Student: The target is the transcription regulator PadR N-terminal domain-containing protein from Bacillales: MPRNDTIELGELTDSMLYILLALTEARHGYLIMQFVEELTNGRIKIGPASMYTIIKKLVNAQLIDPIDGDGKQKRYVITGQGRALVAEDLKRRQAIVDDARFILDGEGHR

The starting antibody Fv, with heavy (HC) and light (LC) chains each numbered sequentially, is: VH: QVQLVQSGAEVKKPGASVKVSCKAFGYTFTSYGMHWVRQAPGQGLEWVGWIHIRGGSTNYAQKFQGRVTMTRDTSISTAYMELSRLRSDDTAVYYCARSPILSFTLDIWGQGTMVTVSS VL: DIQMTQSPSSVSASVGDRVTIACRASESIEKLLNWYQQRPGKAPQLLIYAASNLESGVPSRFSGSGSGTDFTLTINSLQPEDFATYYCQQNLSSRLTFGGGTKLEIK

Structure prediction before any mutation:
């Protein structure tokens, strides 16, 4: 029950975000990697070691749950806490895009 | 209007199976998850499980593992719950309810399907 | 699984009264708690999400509060249509659980 790691807003890396998005469905580990690569047309490729390191962090932070037992047959699925963090992170990223568009579209330099 | 319309009441004997349907109207079926919740006569709400409509993956409450199967047919915007090896204590109203993918808030519910299990 | 305990199991009240319903989680669920209203013979309806946010169309006499393990639903100035059963539900985990319900009856 005690959390020894907390993942806060702004600490969610791109790989963590994509793994959480993939886990809006319950998936085996190898299907997570496949889903992210297909979704991003190869822009994001997460290797097995990196993926399971991230999975361990996300489980410890209670952002995903393991289901279906132990080992390599384990599936994972996002929790309510994980869904909330993704939603907040998307708002943060959209605000950054909006700020960049304001500057790059010239509204601030005249 | 957004609504969920369920199949009609069922009467079953112990040991049989039942399959309840839930047809969605007025929204993009594949953009939401579908939950099943039951309520025995005079009792509270009990979550049975859910299905991710687009991908088809499922997660069930522990007590229903091995007895429940949730499926969907996206071509007719319909979700299904099948419960096997029925017992008298499975007598309940079974509801479908949708949720957004990024929250498990059950924002639209079907009218319920009464399933009666008696010998 | 996370256990949700509601109290009281029933309450009698009059139109115009203020009613408070409690829900306790067996472990911290932060603010990941929803409230549902079920009128007799009807399906439940979402009332409050994320502990304190009113669903669209829900009257302002309803409010929710709490965080961690202890949550309340408050109805100010009870109306005839509010006589129903109320359920809390946690969505912290991947498996949802509901409280046992609180039946609000007219006195």
């Amino acid at each position: 029950m005690p959390r020894n790691d907390t993942i806060e807003l702004g600490e969610l890396t791109d790989s963590m975000l994509y793994i959480l998005l993939a886990l809006t469905e319950a998936r085996h580990g190898y299907l997570i990697m496949q889903f992210v690569e297909e979704l991003t047309n190869g822009r994001i490729k997460i290797g097995p070691a990196s993926m399971y390191t991230i999975i361990k962090k996300l489980v410890n932070a209670q952002l995903i749950d393991p289901i279906d037992g132990d080992g390599k047959q384990k599936r994972y699925v996002i929790t309510g806490q994980g869904r909330a963090l993704v939603a907040e992170d998307l708002k943060r990223r959209q605000a950054i895009v909006d700020d960049a568009r304001f500057i790059l579209d010239g509204e601030g330099h005249r | 209007q957004v609504q969920l319309v369920q199949s009609g009441a069922e009467v079953k004997k112990p040991g049989a199976s039942v399959k309840v349907s839930c047809k969605a109207f007025g929204y993009t079926f594949t953009s939401y998850g579908m939950h099943w919740v039951r309520q025995a006569p005079g009792q509270g709400l009990e979550w049975v499980g859910w299905i991710h409509i687009r991908g088809g993956s499922t997660n069930y409450a522990q007590k229903f593992q091995g007895r429940v199967t949730m499926t969907r047919d996206t071509s007719i915007s319909t979700a299904y719950m099948e419960l096997s090896r029925l017992r008298s204590d499975d007598t309940a109203v079974y509801y479908c309810a949708r949720s957004p993918i990024l929250s498990f808030t059950l924002d639209i519910w079907g009218q319920g399907t009464m399933v009666t299990v008696s010998s | 699984d996370i256990q949700m305990t509601q109290s009281p199991s029933s309450v009698s009240a009059s139109v115009g009264d203020r009613v408070t319903i409690a829900c306790r989680a067996s472990e911290s669920i932060e603010k990941l708690l929803n409230w549902y209203q079920q009128r007799p013979g009807k399906a439940p309806q979402l009332l409050i999400y994320a502990a304190s946010n009113l669903e669209s169309g829900v009257p302002s006499r309803f409010s929710g509060s709490g965080s961690g393990t202890d949550f309340t639903l408050t109805i100010n100035s009870l109306q005839p249509e509010d006589f129903a059963t109320y359920y809390c539900q946690q969505n912290l985990s991947s498996r949802l659980t509901f409280g046992g319900g609180t039946k609000l009856e007219i006195k």

Tutor: All structures and outcomes here are computed predictions, not laboratory measurements.

Student: What does the first step, HC Thr58Trp, do?

Tutor: It gives a predicted gain and becomes the running best. This CDR-H2 position keeps its backbone hydrogen bond to target Arg75, and the indole now lies against that arginine, a pairing that suits aromatic rings and plausibly explains the gain. HC Ile101 also acquires a backbone hydrogen bond to target Arg83.

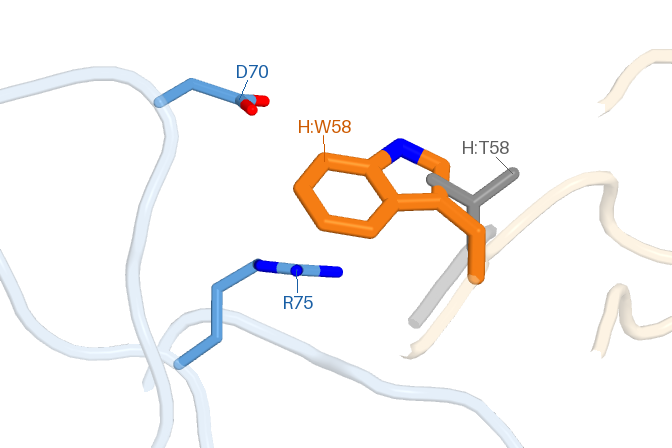
HC Thr58Trp, with the old side chain gray, the new one orange, and target Asp70 and Arg75 blue. Here and below, any dashes link polar atoms that lie close in one sampled model; some don't hold up in repeat predictions, and the text doesn't count them.

Student: And HC Gly55Asn, in the same loop?

Tutor: Predicted binding is sharply reduced. The glycine only grazes target Glu25, and with asparagine the antibody cannot be placed reliably. The loop may need glycine's small size or backbone freedom.

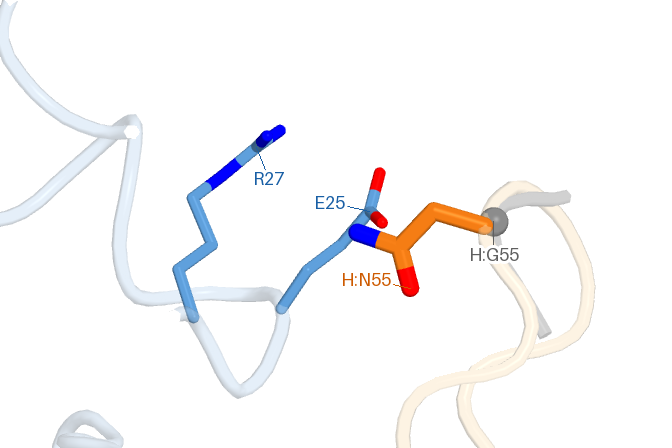
HC Gly55Asn laid onto the earlier pose, near target Glu25 and Arg27.

Student: What about LC Leu32Asn in CDR-L1?

Tutor: It is far inferior by the score. Leucine rests against target Gln81, whereas the variant has no dependable binding geometry. A shorter, polar side chain probably cannot supply that packing.

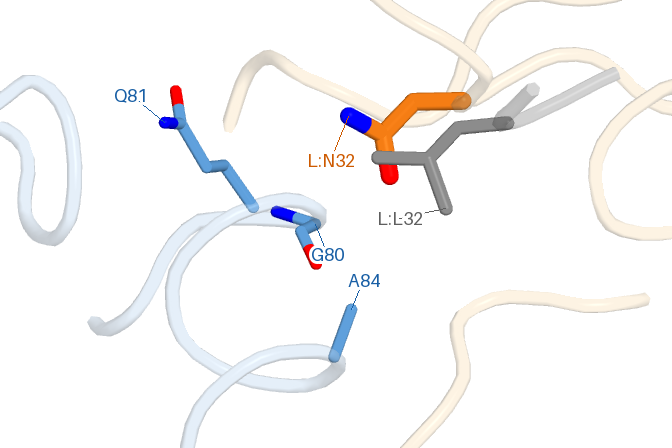
LC Leu32Asn with target Gly80, Gln81 and Ala84.

Student: How does nearby LC Glu30Asn fare?

Tutor: Predicted binding is improved, so this replacement is carried forward. Glutamate's hydrogen bond to target Gln81 gives way to a faint contact, while LC Leu32 gains packing against target Gly80. Shedding the negative charge or letting the loop settle may outweigh the lost bond.

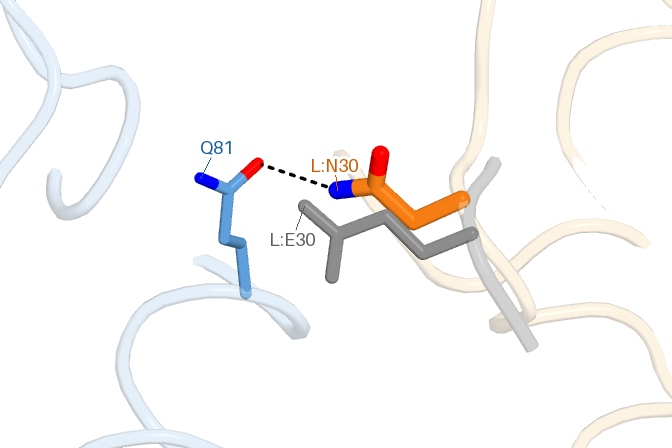
LC Glu30Asn beside target Gln81.

Student: What happens with HC Ser57Tyr in CDR-H2?

Tutor: A large predicted loss follows. Serine sits against target Ala26 and hydrogen-bonds to its backbone. Tyrosine yields no trustworthy pose, perhaps because a ring cannot fit so close to the target's main chain.

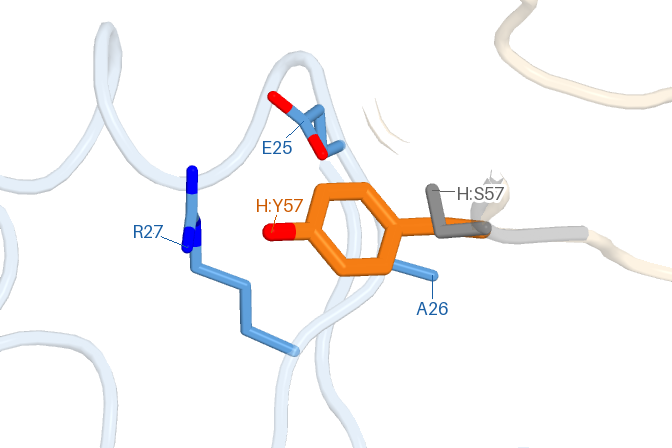
HC Ser57Tyr overlaid on the earlier pose, with target Glu25, Ala26 and Arg27.

Student: And LC Leu32Gln?

Tutor: This step is far inferior by the score. Leucine now covers target Gly80 and Gln81, and glutamine leaves the docking uncertain. A longer amide is no remedy, which suggests that polarity is the trouble.

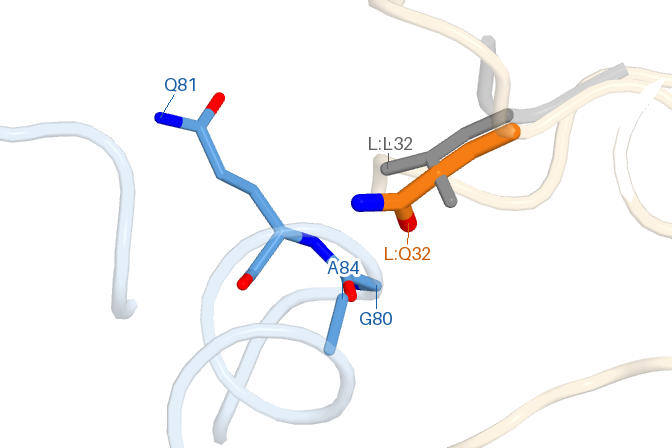
LC Leu32Gln on the earlier pose, with target Gly80, Gln81 and Ala84.

Student: What does HC Gly55Lys give?

Tutor: Predicted binding is greatly reduced. Glycine's light touch on target Glu25 might suggest room for a salt bridge, but no reliable complex emerges with lysine. Again, the loop seems to depend on glycine.

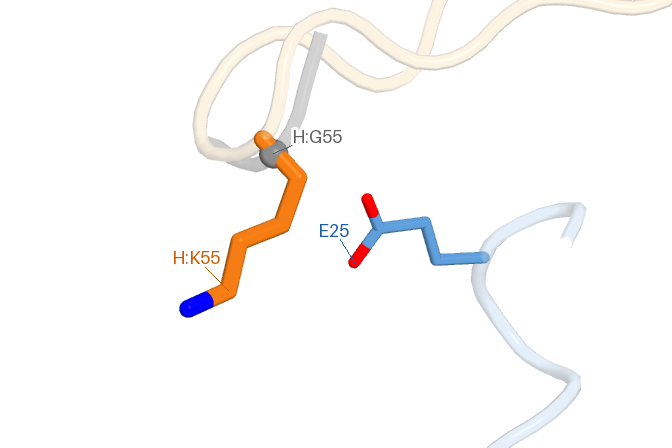
HC Gly55Lys near target Glu25.

Student: How about HC His52Tyr, also in CDR-H2?

Tutor: It brings a large predicted loss. Both rings lean on target Glu25, and HC Ser57 even adds packing there, so the contacts do not explain the drop.

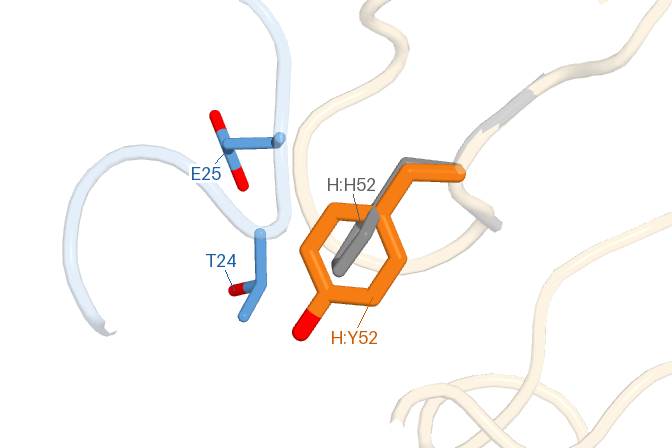
HC His52Tyr with target Thr24 and Glu25.

Student: And HC Leu102Arg in CDR-H3?

Tutor: By the score, it is far inferior to the running best. Leucine brushes Arg83 and Val86 on a target helix, while the variant has no settled placement. A positive charge is probably unwelcome beside an arginine and a nonpolar valine.

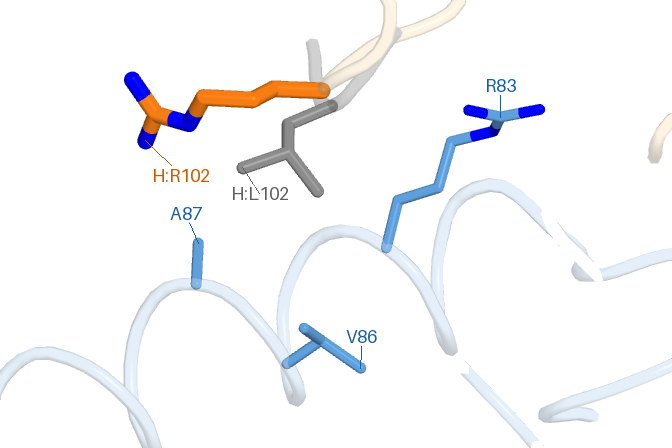
HC Leu102Arg laid onto the earlier pose, with target Arg83, Val86 and Ala87.

Student: What comes of LC Leu32Glu?

Tutor: Predicted binding is steeply reduced. Leucine's fit against target Gly80 and Gln81 gives way to an uncertain pose. Burying a carboxylate is costly, and like both amides, this result points to a nonpolar requirement.

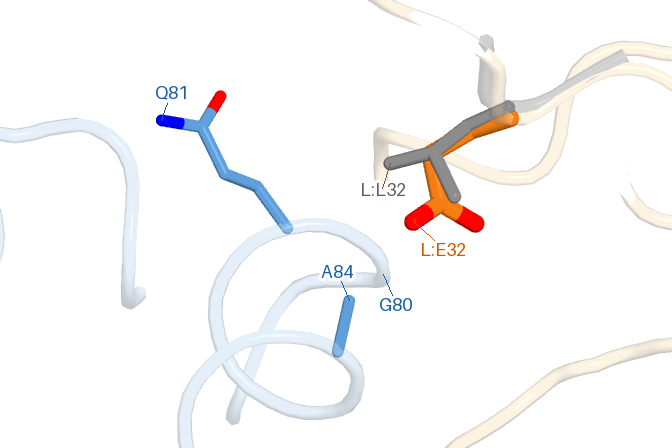
LC Leu32Glu on the earlier pose, beside target Gly80, Gln81 and Ala84.

Student: What about LC Ser93Leu in CDR-L3?

Tutor: The predicted loss is large. Serine skims target Asp65, Thr79 and Gly80; leucine does likewise and just reaches target Arg83. These faint contacts offer no clear cause.

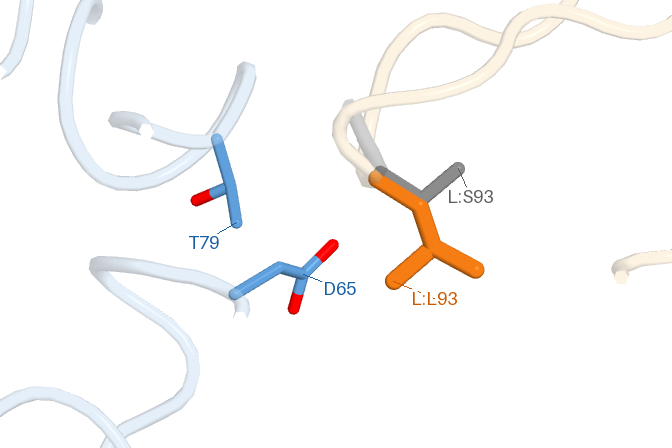
LC Ser93Leu with target Asp65 and Thr79.

Student: And next door, LC Ser94Thr?

Tutor: It is inferior by the score. Serine hydrogen-bonds to target Asp65 through both backbone and side chain. Threonine packs against target Asp65, Val77 and Thr79 but makes neither bond, and LC Leu92 loses its backbone bond to target Gln81. The added packing apparently cannot repay those losses.

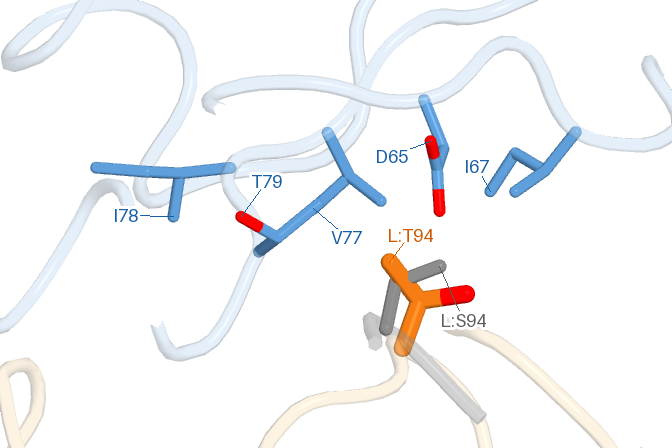
LC Ser94Thr among target Asp65, Ile67, Val77, Ile78 and Thr79.

Student: How does HC Ser57Thr compare?

Tutor: Predicted binding is much reduced. Threonine keeps the bond to target Ala26's backbone and adds one to target Glu25, but loses serine's packing on the alanine. Taken with tyrosine, this suggests little room for extra bulk, though the contacts hardly explain so large a drop.

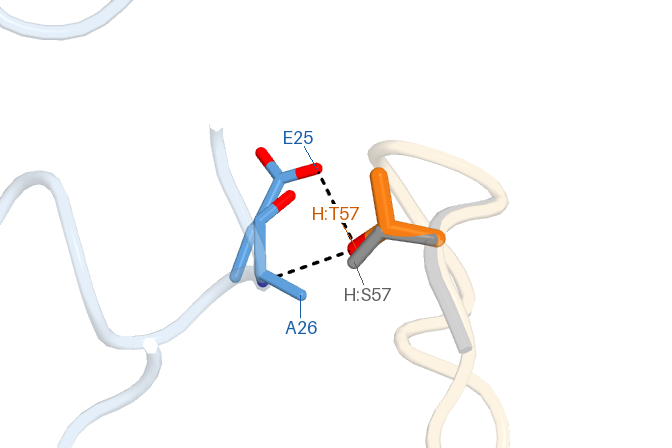
HC Ser57Thr with target Glu25 and Ala26.

Student: What does LC Asn30Lys do?

Tutor: Predicted binding is essentially unchanged, so asparagine stays. Lysine hydrogen-bonds to and lies against target Gln81, which asparagine only grazes, but LC Leu32 loses its packing on target Gly80. The effects may cancel.

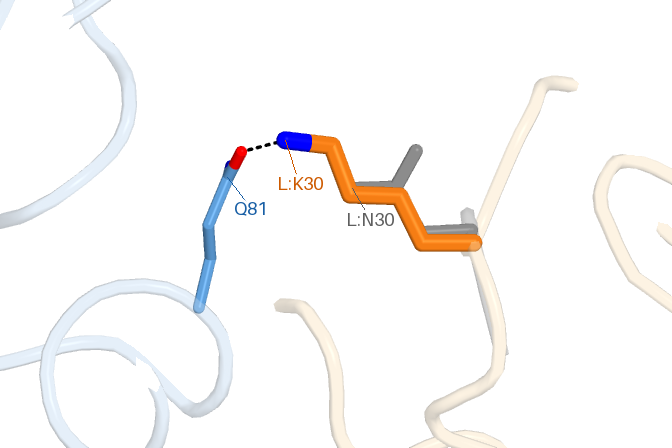
LC Asn30Lys beside target Gln81.

Student: And LC Asn30Tyr?

Tutor: It is about level by the score and is not kept. Tyrosine packs against target Gln81 and hydrogen-bonds to target Gln62, while LC Asn91 gains a backbone bond to target Arg83. Possibly offsetting this, backbone bonds vanish between HC Ile101 and target Arg83, LC Asn91 and target Gly80, and LC Leu92 and target Gln81.

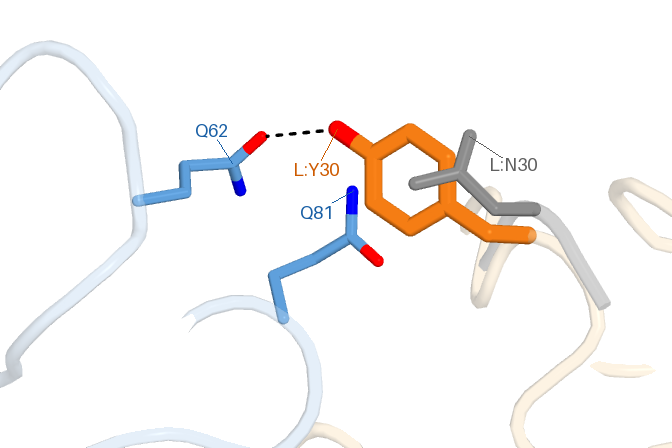
LC Asn30Tyr with target Gln62 and Gln81.

Student: What happens with HC His52Ala?

Tutor: It is superior by the score and becomes the running best. Histidine presses against target Glu25, whereas alanine scarcely reaches it or target Thr24. However, the backbones of HC Gly55 and HC Ser57 now hydrogen-bond to that glutamate, and HC Trp50 meets target Val77, although LC Leu32 loses its packing on target Gly80. Removing the ring may let the loop close in, which would also fit tyrosine's poor result.

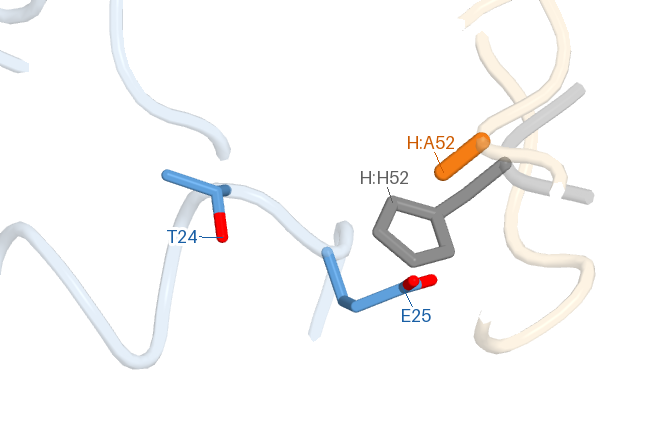
HC His52Ala with target Thr24 and Glu25.

Student: And HC Leu102Lys?

Tutor: That replacement is a large predicted loss. Leucine now nestles against target Arg83, Val86 and Ala87, and lysine gives no credible pose. As with arginine, a cation seems ill suited to this patch.

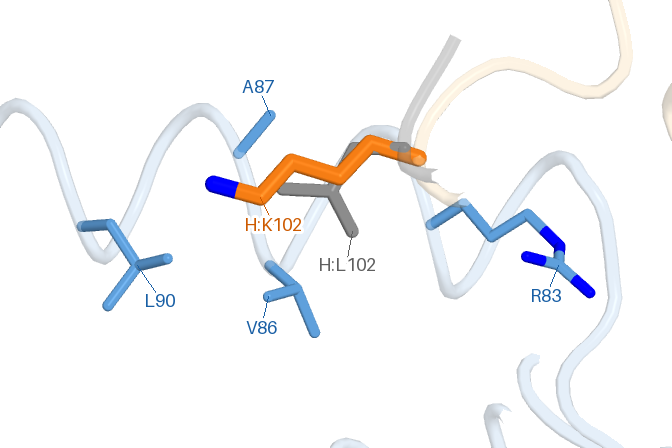
HC Leu102Lys overlaid on the earlier pose, with target Arg83, Val86, Ala87 and Leu90.

Student: Which design is best overall?

Tutor: The one combining HC Thr58Trp, HC His52Ala and LC Glu30Asn. It is far superior to the start by the score, and its interface is predicted with confidence. Its sequence is: VH: QVQLVQSGAEVKKPGASVKVSCKAFGYTFTSYGMHWVRQAPGQGLEWVGWIAIRGGSWNYAQKFQGRVTMTRDTSISTAYMELSRLRSDDTAVYYCARSPILSFTLDIWGQGTMVTVSS VL: DIQMTQSPSSVSASVGDRVTIACRASESINKLLNWYQQRPGKAPQLLIYAASNLESGVPSRFSGSGSGTDFTLTINSLQPEDFATYYCQQNLSSRLTFGGGTKLEIK

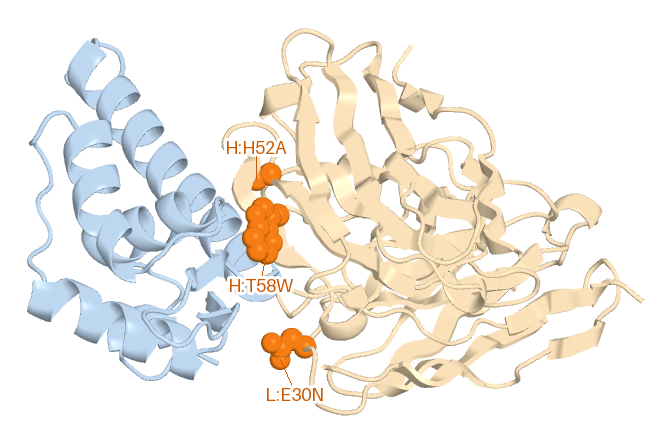
The whole final complex, with the target pale blue, the binder pale orange and side chains differing from the start as orange spheres.

Student: What does this target want from a binder?

Tutor: Around target Glu25 and Ala26, the predictions favor small residues that seem to let CDR-H2 approach and hydrogen-bond: HC Ala52, HC Gly55 and HC Ser57. Larger side chains suit the target's strands, where HC Trp58 meets Arg75, HC Trp50 meets Val77 and HC Asn59 meets Ile67.

Along the target's helix, they favor nonpolar packing: HC Leu102 on Arg83, Val86 and Ala87, HC Phe104 on Arg83, and LC Leu32 on Gln81. HC Ile101 bridges target Thr24 and Arg83. In CDR-L3, the backbones of LC Leu92 and LC Ser93 pair with target Gly80, while LC Ser94 hydrogen-bonds to target Asp65. LC position 30 is more tolerant: asparagine, which bonds to target Gln81 in the final design, is preferred to glutamate, and lysine and tyrosine fare about as well as asparagine.

The predictions disfavor added bulk at HC 52, 55 and 57 or LC 93 and 94, positive charge at HC 102, and polar side chains at LC 32.